Recognition of a helix-turn-helix protein by a nanobody

The target was a helix-turn-helix protein from Nitrosomonadaceae, possibly one domain of a larger chain. Its binding site was a largely helical surface that mixed acidic and nonpolar side chains, and the binder was a nanobody of 126 residues. All structures and binding effects described here were predicted by computation, and none was measured in an experiment.

Target sequence: MVTIEQYRQICAEWNGDSAEFSWLVEHGDIAGVSQRAIADEFEFAPSTVSRWAAGEALPHKRIQKLVIGVLEKKARRLENAAANAIPLPRKIAGHEQSLPQS

Starting nanobody sequence: QVQLQESGGGLVQPGSSLRLSCAASGFTFQIFSMHWVRQAPGKGPEWVSIIKHDGSETNYATSVKGRFSISRDNPSKTLYLQMNSLRPEDSAVYYCARDDRYQREELIPSVDFAYRGQGTQVTVSS

Structure prediction before any mutation:
Amino acid sequence: MVTIEQYRQICAEWNGDSAEFSWLVEHGDIAGVSQRAIADEFEFAPSTVSRWAAGEALPHKRIQKLVIGVLEKKARRLENAAANAIPLPRKIAGHEQSLPQS
Amino acid sequence: QVQLQESGGGLVQPGSSLRLSCAASGFTFQIFSMHWVRQAPGKGPEWVSIIKHDGSETNYATSVKGRFSISRDNPSKTLYLQMNSLRPEDSAVYYCARDDRYQREELIPSVDFAYRGQGTQVTVSS
């Protein structure tokens, strides 16, 4: 499974590979970004973005880069939030230890 | 840039085993399904096997099912093909190839790839 850190790294290292672009859009939930949010941000129909995720259509490379930039920023924000979080103890309504799964 | 480098071929007798390797670099190996394809002299390419990006699912051409096993190690960015009970008709150049798209959830055979390696020769004869 790809982690938030790995997702951000894929965004940061992207070099124009359209298959990687489609994958990043398809899995934007890792960065907390829905395809609808992408569509709203860039003023495309949601069906257009879903076709990007499926690899059935692609926007111009400049748009691909801008979309990936948004995904990277969101992933970094989540990555930073996770690094600063203090895990809650396992239910202390009776004991301690690990918290449920993220 | 996408790079794929096959190795492990050789000349062996019928019934022998070989293990092919494919070293990947220049892309995020762990998010792509990968294929093995082979091509004998004077023939068109023949699809051999596919493995999902996470290794959870595999599929094989009928001609190799039960004899060949595809695997991957995502940390080392390496794809493998274990070939057992080799036959003269398995003689070919073997290529690894990246699955760029065509229904990511489906394990669909293909012989047409944007990225494949230079191949490794497998020759099975006495």

Residues are numbered sequentially along each chain, without an antibody numbering scheme. The starting design, which served as the first baseline, bound in the model through two loops. In CDR1, Thr28 lay against target Ile10 and hydrogen-bonded to target Glu20 through both side chain and backbone, Ile31 rested on target Trp23, and Phe32 covered target Ala19 and Glu20. In CDR3, Arg98 formed a salt bridge with target Asp17, and Asp100 touched target Ala19. Arg104, in the same loop, engaged the target's Ala19 backbone, Trp23 ring and Glu26 carboxylate.

The predicted effect of Thr28→Ile and Arg104→Lys on binding was strongly unfavorable. The variant could not be placed reliably on the target, so any explanation rested on the old contacts. Isoleucine lacks the hydroxyl that had bonded to target Glu20, and lysine keeps arginine's charge without its broad, hydrogen-bonding guanidinium group. Either loss could have mattered, and the baseline stood.

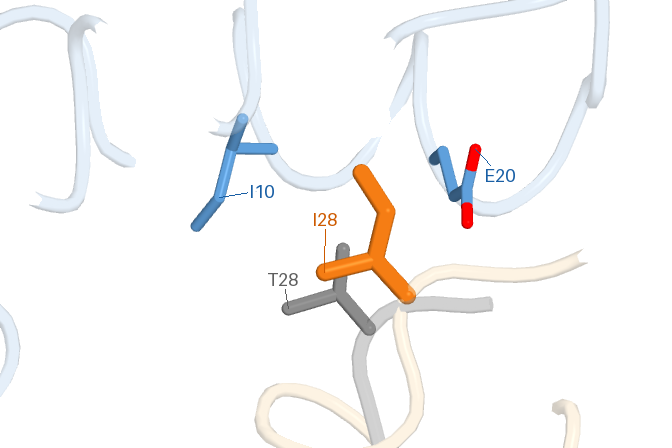
Thr28→Ile is shown beside target Ile10 and Glu20, with the old side chain gray, the new one orange and target residues blue. Throughout, dashed lines are the polar contacts of just the one model drawn; some don't hold up in repeat predictions, and the text doesn't count them.

For Gly26→Lys and Thr28→Ser, both in CDR1, computed binding improved relative to the baseline. Serine preserved the hydroxyl, the contact with target Ile10 and both hydrogen bonds to target Glu20. Lysine, like the glycine before it, only grazed target Asn15, while binder Arg104 lost its salt bridge to target Glu26. Added positive charge may have suited the acidic surface, but the contacts did not explain the gain. Both changes were carried forward.

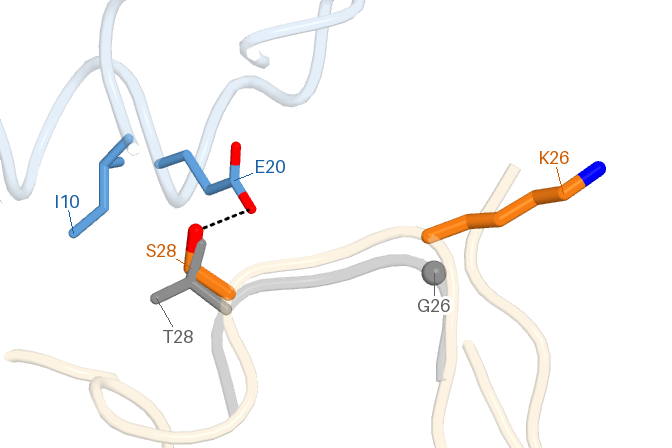
Thr28→Ser and Gly26→Lys are shown with target Ile10 and Glu20.

With Ser28→Glu and Ile31→Leu in place, predicted binding fell sharply, and no dependable complex emerged. Glutamate would have put a negative charge where a hydroxyl had bonded to target Glu20, which made repulsion a plausible cause. Leucine's different branching may also have fitted target Trp23 less well. Neither change was kept.

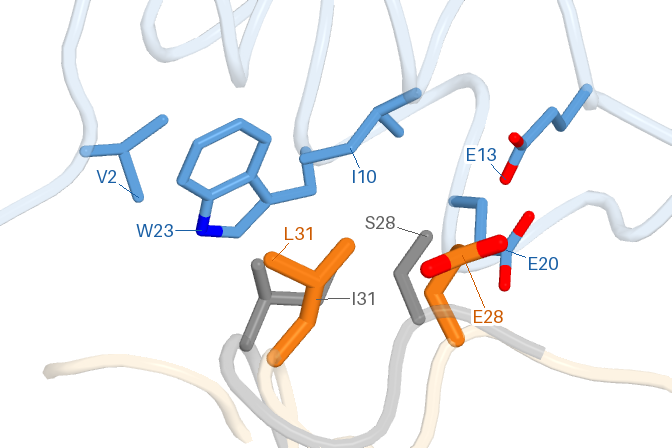
Ser28→Glu and Ile31→Leu are shown with target Ile10, Glu20 and Trp23.

The Phe27→Arg and Ser28→Met variant was assessed next, and its modelled binding was far weaker than the baseline's. Binder Phe27 had only brushed target Asp17 and Glu20, so it had few contacts to lose, whereas methionine removed the hydroxyl that bonded to Glu20. The new geometry was too uncertain to confirm that reading, and the pair was set aside.

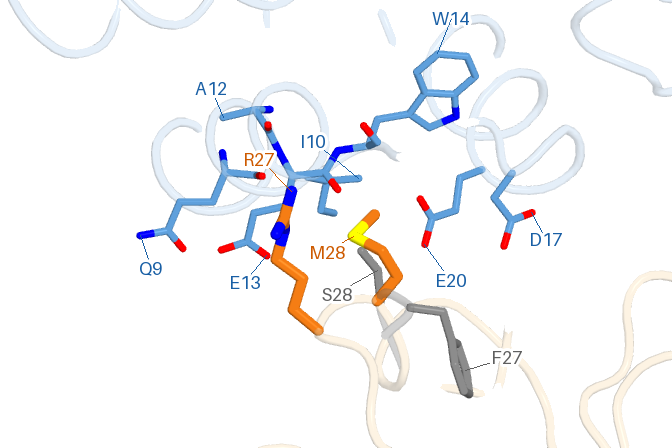
Ser28→Met and Phe27→Arg are laid onto the earlier design's pose near target Ile10, Glu13, Asp17 and Glu20.

Phe27→Thr with Tyr102→Ile had a strongly favorable effect on predicted binding. Where phenylalanine had made little contact, threonine settled against target Gln6, Gln9 and Ile10 and hydrogen-bonded to target Glu13 through side chain and backbone. Binder Lys26 now lay along Glu13 and formed a salt bridge with target Glu20, while binder Ser28 exchanged its backbone bond to Glu20 for packing. In CDR3, Ile102 kept the tyrosine's contact with target Ser22 but lost that with Trp23. The contacts suggested that a small polar residue let CDR1 seat more closely, although the changes were not tested apart. Both entered the baseline.

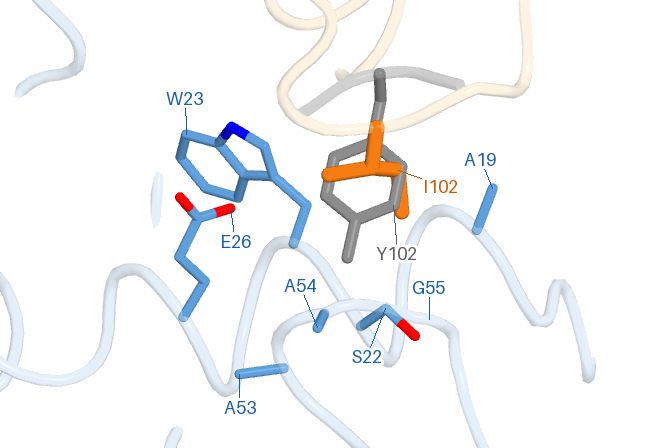
Tyr102→Ile is shown with target Ala19, Ser22, Trp23 and Glu26.

For Thr27→His and Ile31→Met, the prediction was much weakened binding. Histidine still bonded to target Glu13 and added a bond to Gln9, but it gave up the packing against target Gln6 and Ile10. Methionine reached beyond target Trp23 to Ile10 and Glu20. The short, branched originals may simply have fitted more snugly, and both were retained.

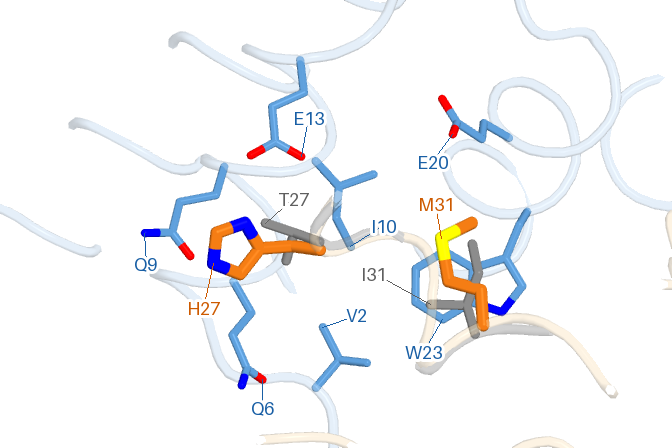
Thr27→His and Ile31→Met are shown with target Gln6, Gln9, Ile10, Glu13 and Trp23.

With Lys26→Tyr and Gln103→Tyr in place, computed binding dropped steeply. In CDR3, Tyr103 lay against target Ala54, where glutamine had only skimmed Ala53. Binder Tyr26, however, held no lasting contact, forfeiting the lysine's packing with target Glu13, hydrogen bond to Asn15 and salt bridge to Glu20. Binder Thr27 also lost part of its hold, and binder Arg98 lost a bridge it had by then formed to Glu20. The lysine appeared to support a wider network, and the baseline stayed as it was.

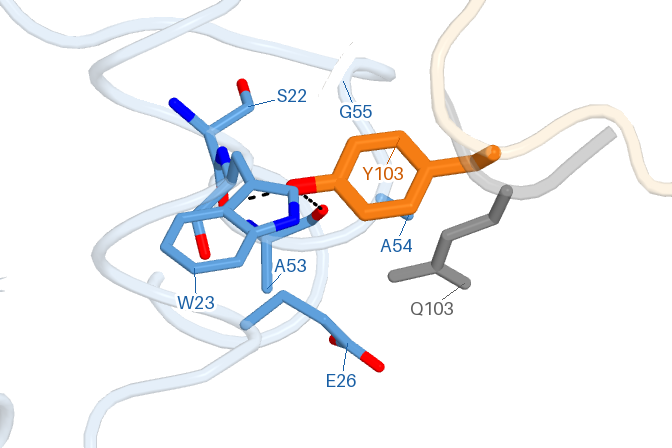
Gln103→Tyr is shown with target Ala53, Ala54 and Gly55.

Next came the Ile31→Val and Arg98→Gly variant, whose predicted binding was weaker than the baseline's. Valine still touched target Trp23, but glycine abolished the salt bridges to target Asp17 and Glu20. Binder Gln30 also left target Val2, and binder Asp100 left target Ala19. Lost charge pairing was a likely contributor, though the shorter valine could have shared in the cost. Both changes were dropped.

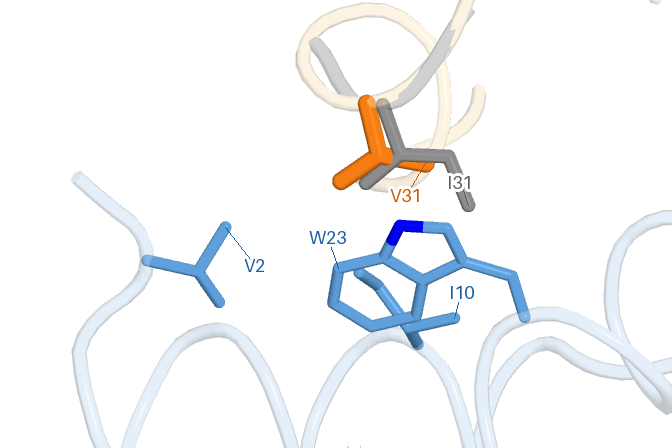
Ile31→Val is shown with target Val2, Ile10 and Trp23.

The computed effect of Ile31→Glu and Asp100→Tyr on binding was very unfavorable, and the model found no trustworthy arrangement of the two proteins. Glutamate would have replaced the nonpolar partner of target Trp23 with a carboxylate near an already acidic surface. Tyrosine may also have been too bulky where aspartate had touched target Ala19. The baseline was unchanged.

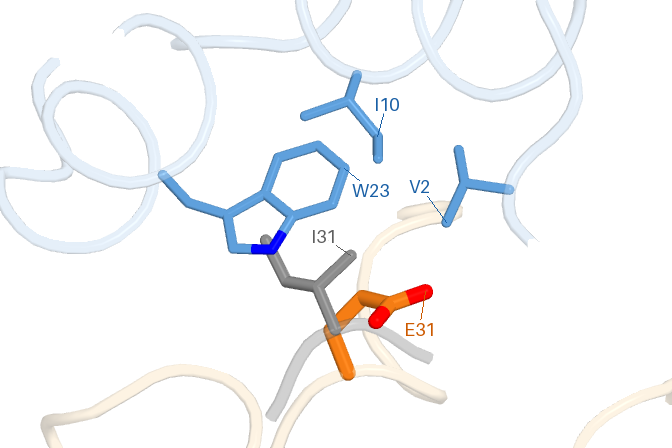
Ile31→Glu is shown with target Val2, Ile10 and Trp23.

For Ile31→Phe and Ile102→Lys, modelled binding was greatly weakened relative to the baseline. Yet phenylalanine added target Val2 and Ile10 to its contact with Trp23. Lysine left target Ser22 for a salt bridge with target Glu26, a bond to the Ala53 backbone and contact with Ala54. Binder Lys26 also gained a bridge to target Asp17, although binder Gln30 lost target Val2. These mostly richer contacts did not account for the result, and the variant was not kept.

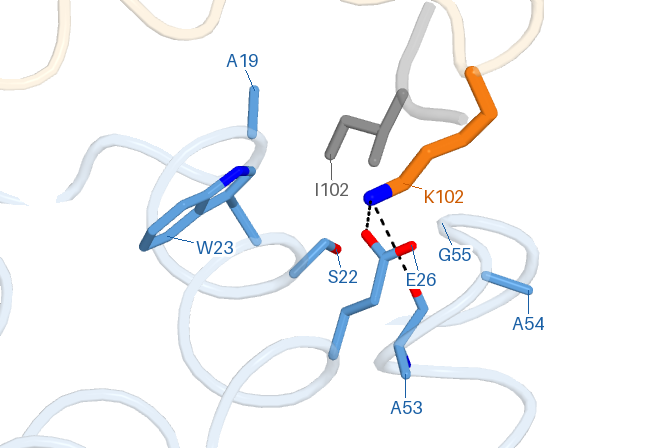
Ile102→Lys is shown with target Ser22, Glu26, Ala53 and Ala54.

With Ser33→Asn and Ile102→Trp in place, predicted binding rose. Isoleucine had touched only target Ser22, whereas tryptophan spread across target Ala19, Ser22, Trp23, Glu26 and His27 and hydrogen-bonded to the Ala19 backbone. An indole offers both a broad face and a hydrogen-bond donor, which probably suited this stretch of helix. Position 33 in CDR1 made no persistent contact before or after, though an indirect contribution could not be excluded. Both changes joined the baseline.

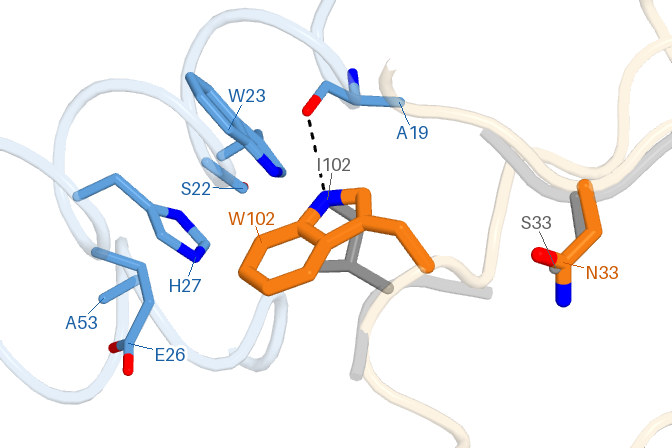
Ile102→Trp and Ser33→Asn are shown with target Ala19, Ser22, Trp23, Glu26 and His27.

The variant bearing Ile31→His and Phe32→Pro was expected to bind far more weakly than the baseline, and its position on the target was unresolved. Histidine would have offered target Trp23 a more polar partner. Proline removed the aromatic ring that had covered target Ala19 and Glu20, and it may have distorted CDR1 as well. Neither was adopted.

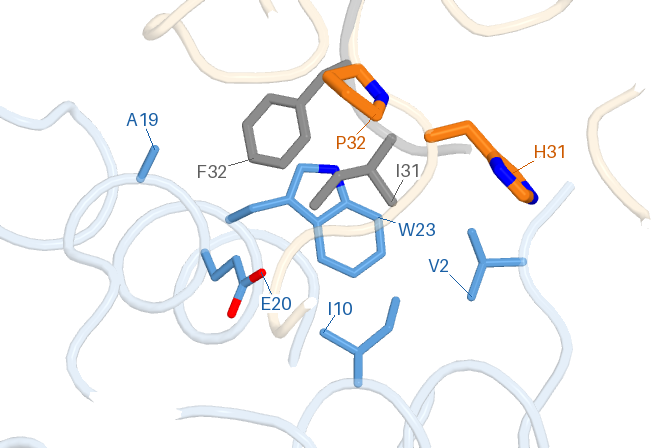
Ile31→His and Phe32→Pro are laid onto the earlier design's pose near target Ala19, Glu20 and Trp23.

Lys26→Gly and Ser28→Thr, which restored two starting residues, had a strongly unfavorable predicted effect on binding. Threonine reproduced the serine's contacts with target Ile10 and Glu20. Glycine lost the salt bridge to Glu20 and scarcely reached target Glu13, while binder Thr27 lost both bonds to Glu13 and its contact with target Gln6. This again suggested that the lysine helped to seat its neighbor, and the baseline kept Lys26 and Ser28.

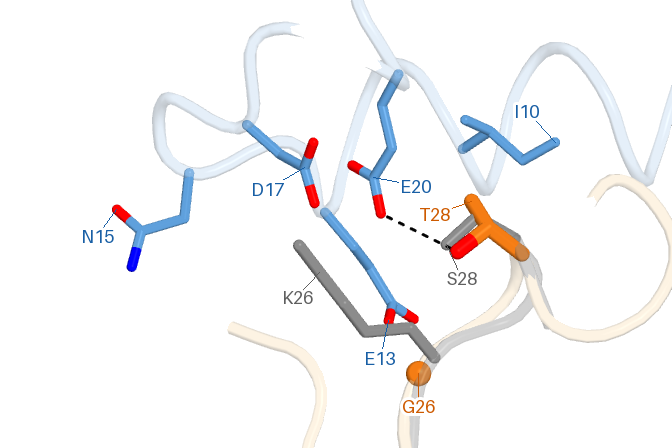
Ser28→Thr and Lys26→Gly are shown with target Ile10, Glu13 and Glu20.

For Lys26→Asn and Ser28→His, computed binding was much reduced. Histidine kept the serine's partners and added bonds to target Glu13 and Glu20, but the neutral asparagine lost the salt bridge and merely brushed target Asn15. Binder Thr27 no longer lay against target Gln6, Gln9 or Ile10. The missing charge, the larger residue at position 28, or both may have shifted the loop, and the pair was discarded.

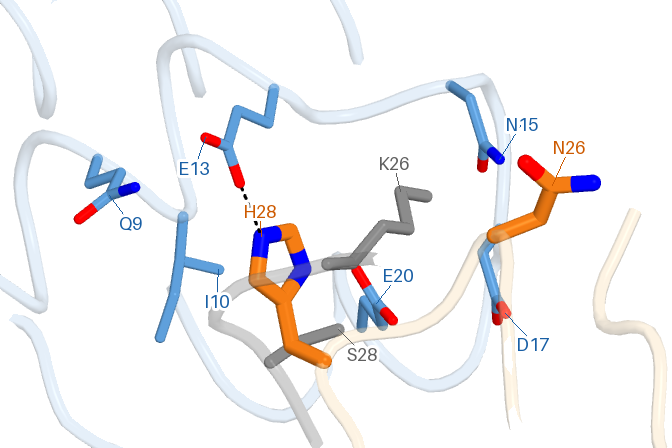
Ser28→His and Lys26→Asn are shown with target Ile10, Glu13, Asn15 and Glu20.

With Thr27→Val and Ile31→Trp in place, predicted binding fell far below the baseline, and no reliable structure of the complex resulted. Valine resembles threonine in shape but has no hydroxyl to offer target Glu13, while tryptophan may have crowded the space beside target Trp23. Neither change went forward.

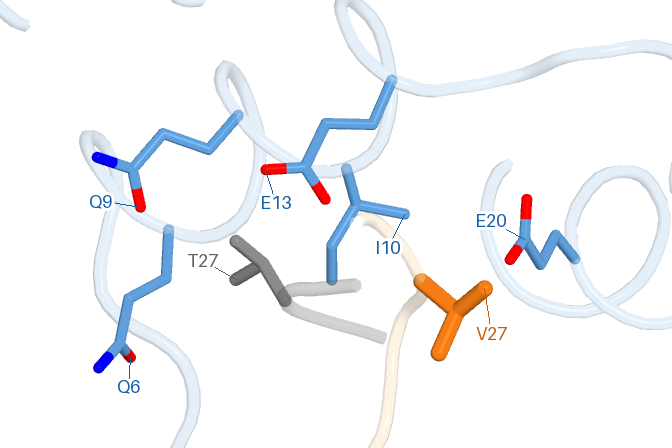
Thr27→Val is laid onto the earlier design's pose near target Gln6, Gln9, Ile10 and Glu13.

When the Arg98→Lys and Trp102→Leu variant was assessed, its modelled binding was far weaker than the baseline's and its placement was uncertain. Lysine retained the charge but may have been less able than arginine to span target Asp17 and Glu20. Leucine had neither the indole's breadth nor its donor for the target's Ala19 backbone. Preserving charge and nonpolar character was apparently not enough, and the baseline held.

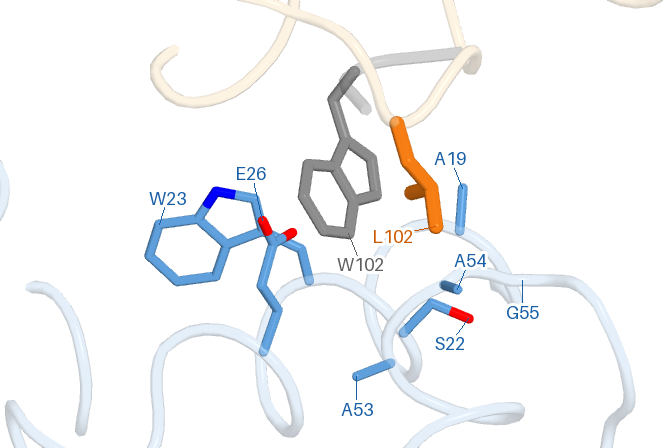
Trp102→Leu is shown with target Ala19, Ser22, Trp23 and Glu26.

The predicted effect of Thr27→Gly and Trp102→Asn on binding was heavily unfavorable. Glycine surrendered the threonine's packing and hydrogen bonds for a glancing contact with target Glu20, and asparagine touched only target Ala54 in place of the tryptophan's broad patch. Binder Arg104 regained target Trp23 and Glu26, but binder Lys26 and Arg98 both lost their bridges to target Glu20. Both loops seemed to have lost support, and the changes were not retained.

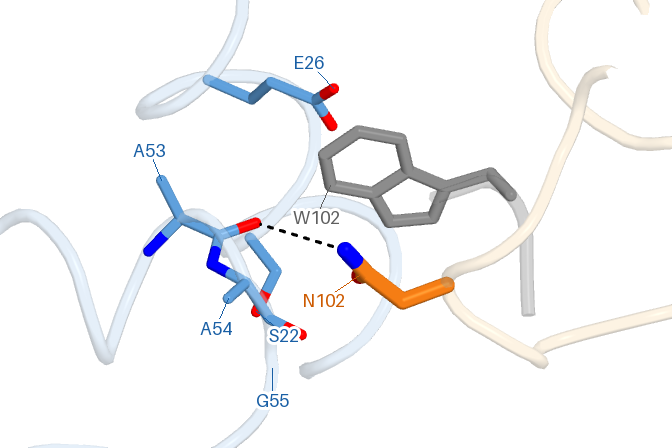
Trp102→Asn is shown near target Ser22, Glu26 and Ala54, with the old binder laid onto the new pose.

For Ser28→Arg and Arg98→Tyr, computed binding was greatly weakened, with no credible bound arrangement. Arginine was probably too long for the place that serine occupied against target Ile10 and Glu20, despite its complementary charge. Tyrosine could not replace the salt bridges to target Asp17 and Glu20. The baseline remained.

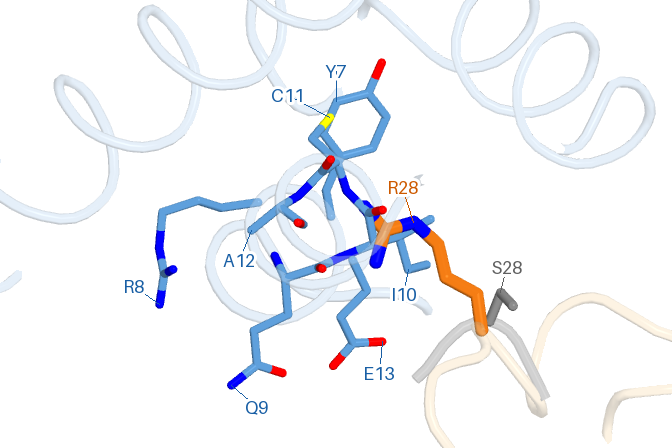
Ser28→Arg is laid onto the earlier design's pose near target Gln9, Ile10 and Glu13.

The best design overall therefore differed from the start by Gly26→Lys, Phe27→Thr, Thr28→Ser, Ser33→Asn and Tyr102→Trp. It was predicted to bind far better than the starting nanobody, and its interface was modelled with confidence.

Final nanobody sequence: QVQLQESGGGLVQPGSSLRLSCAASKTSFQIFNMHWVRQAPGKGPEWVSIIKHDGSETNYATSVKGRFSISRDNPSKTLYLQMNSLRPEDSAVYYCARDDRWQREELIPSVDFAYRGQGTQVTVSS

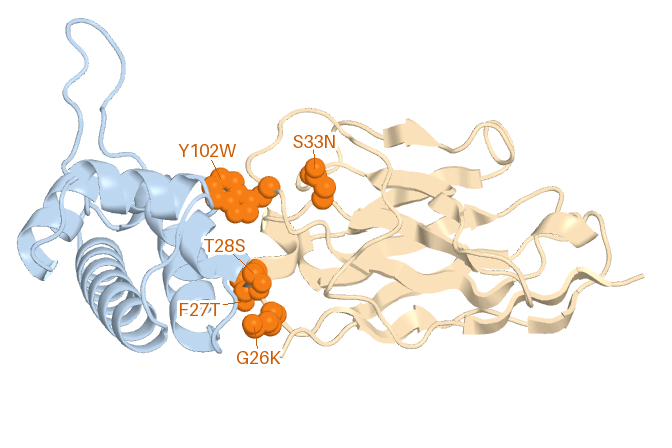
The whole final complex is shown with the target pale blue, the binder pale orange and the side chains that differ from the start as orange spheres.

The predictions favored a binder that met this target's acidic residues with well-placed positive charges and small hydrogen-bond donors. Binder Lys26 paired with target Glu20, and binder Arg98 with target Asp17 and Glu20. Threonine at binder position 27 fitted against target Gln6, Gln9 and Ile10 while bonding to Glu13, and serine at position 28 supplied a hydroxyl to target Glu20. For packing, the favored binder residues were a compact, branched Ile31 on target Trp23, an aromatic Phe32 over target Ala19 and Glu20, and a broad Trp102 along the target helix from Ala19 to His27. Binder Gln30, Asp100 and Gln103 completed the interface, the last by bonding to the backbone of target Ala53 and Ala54.

The predictions disfavored variants that removed the charge at binder position 26, replaced Arg98 or Thr27, put a bulky or acidic residue at 28, a larger or polar one at 31 or proline at 32, or shrank Trp102. Because the changes came in pairs, each of these preferences remained an inference. Extra contacts alone did not ensure better predicted binding, and the favored design held its salt bridges, hydroxyl bonds and close packing all at once.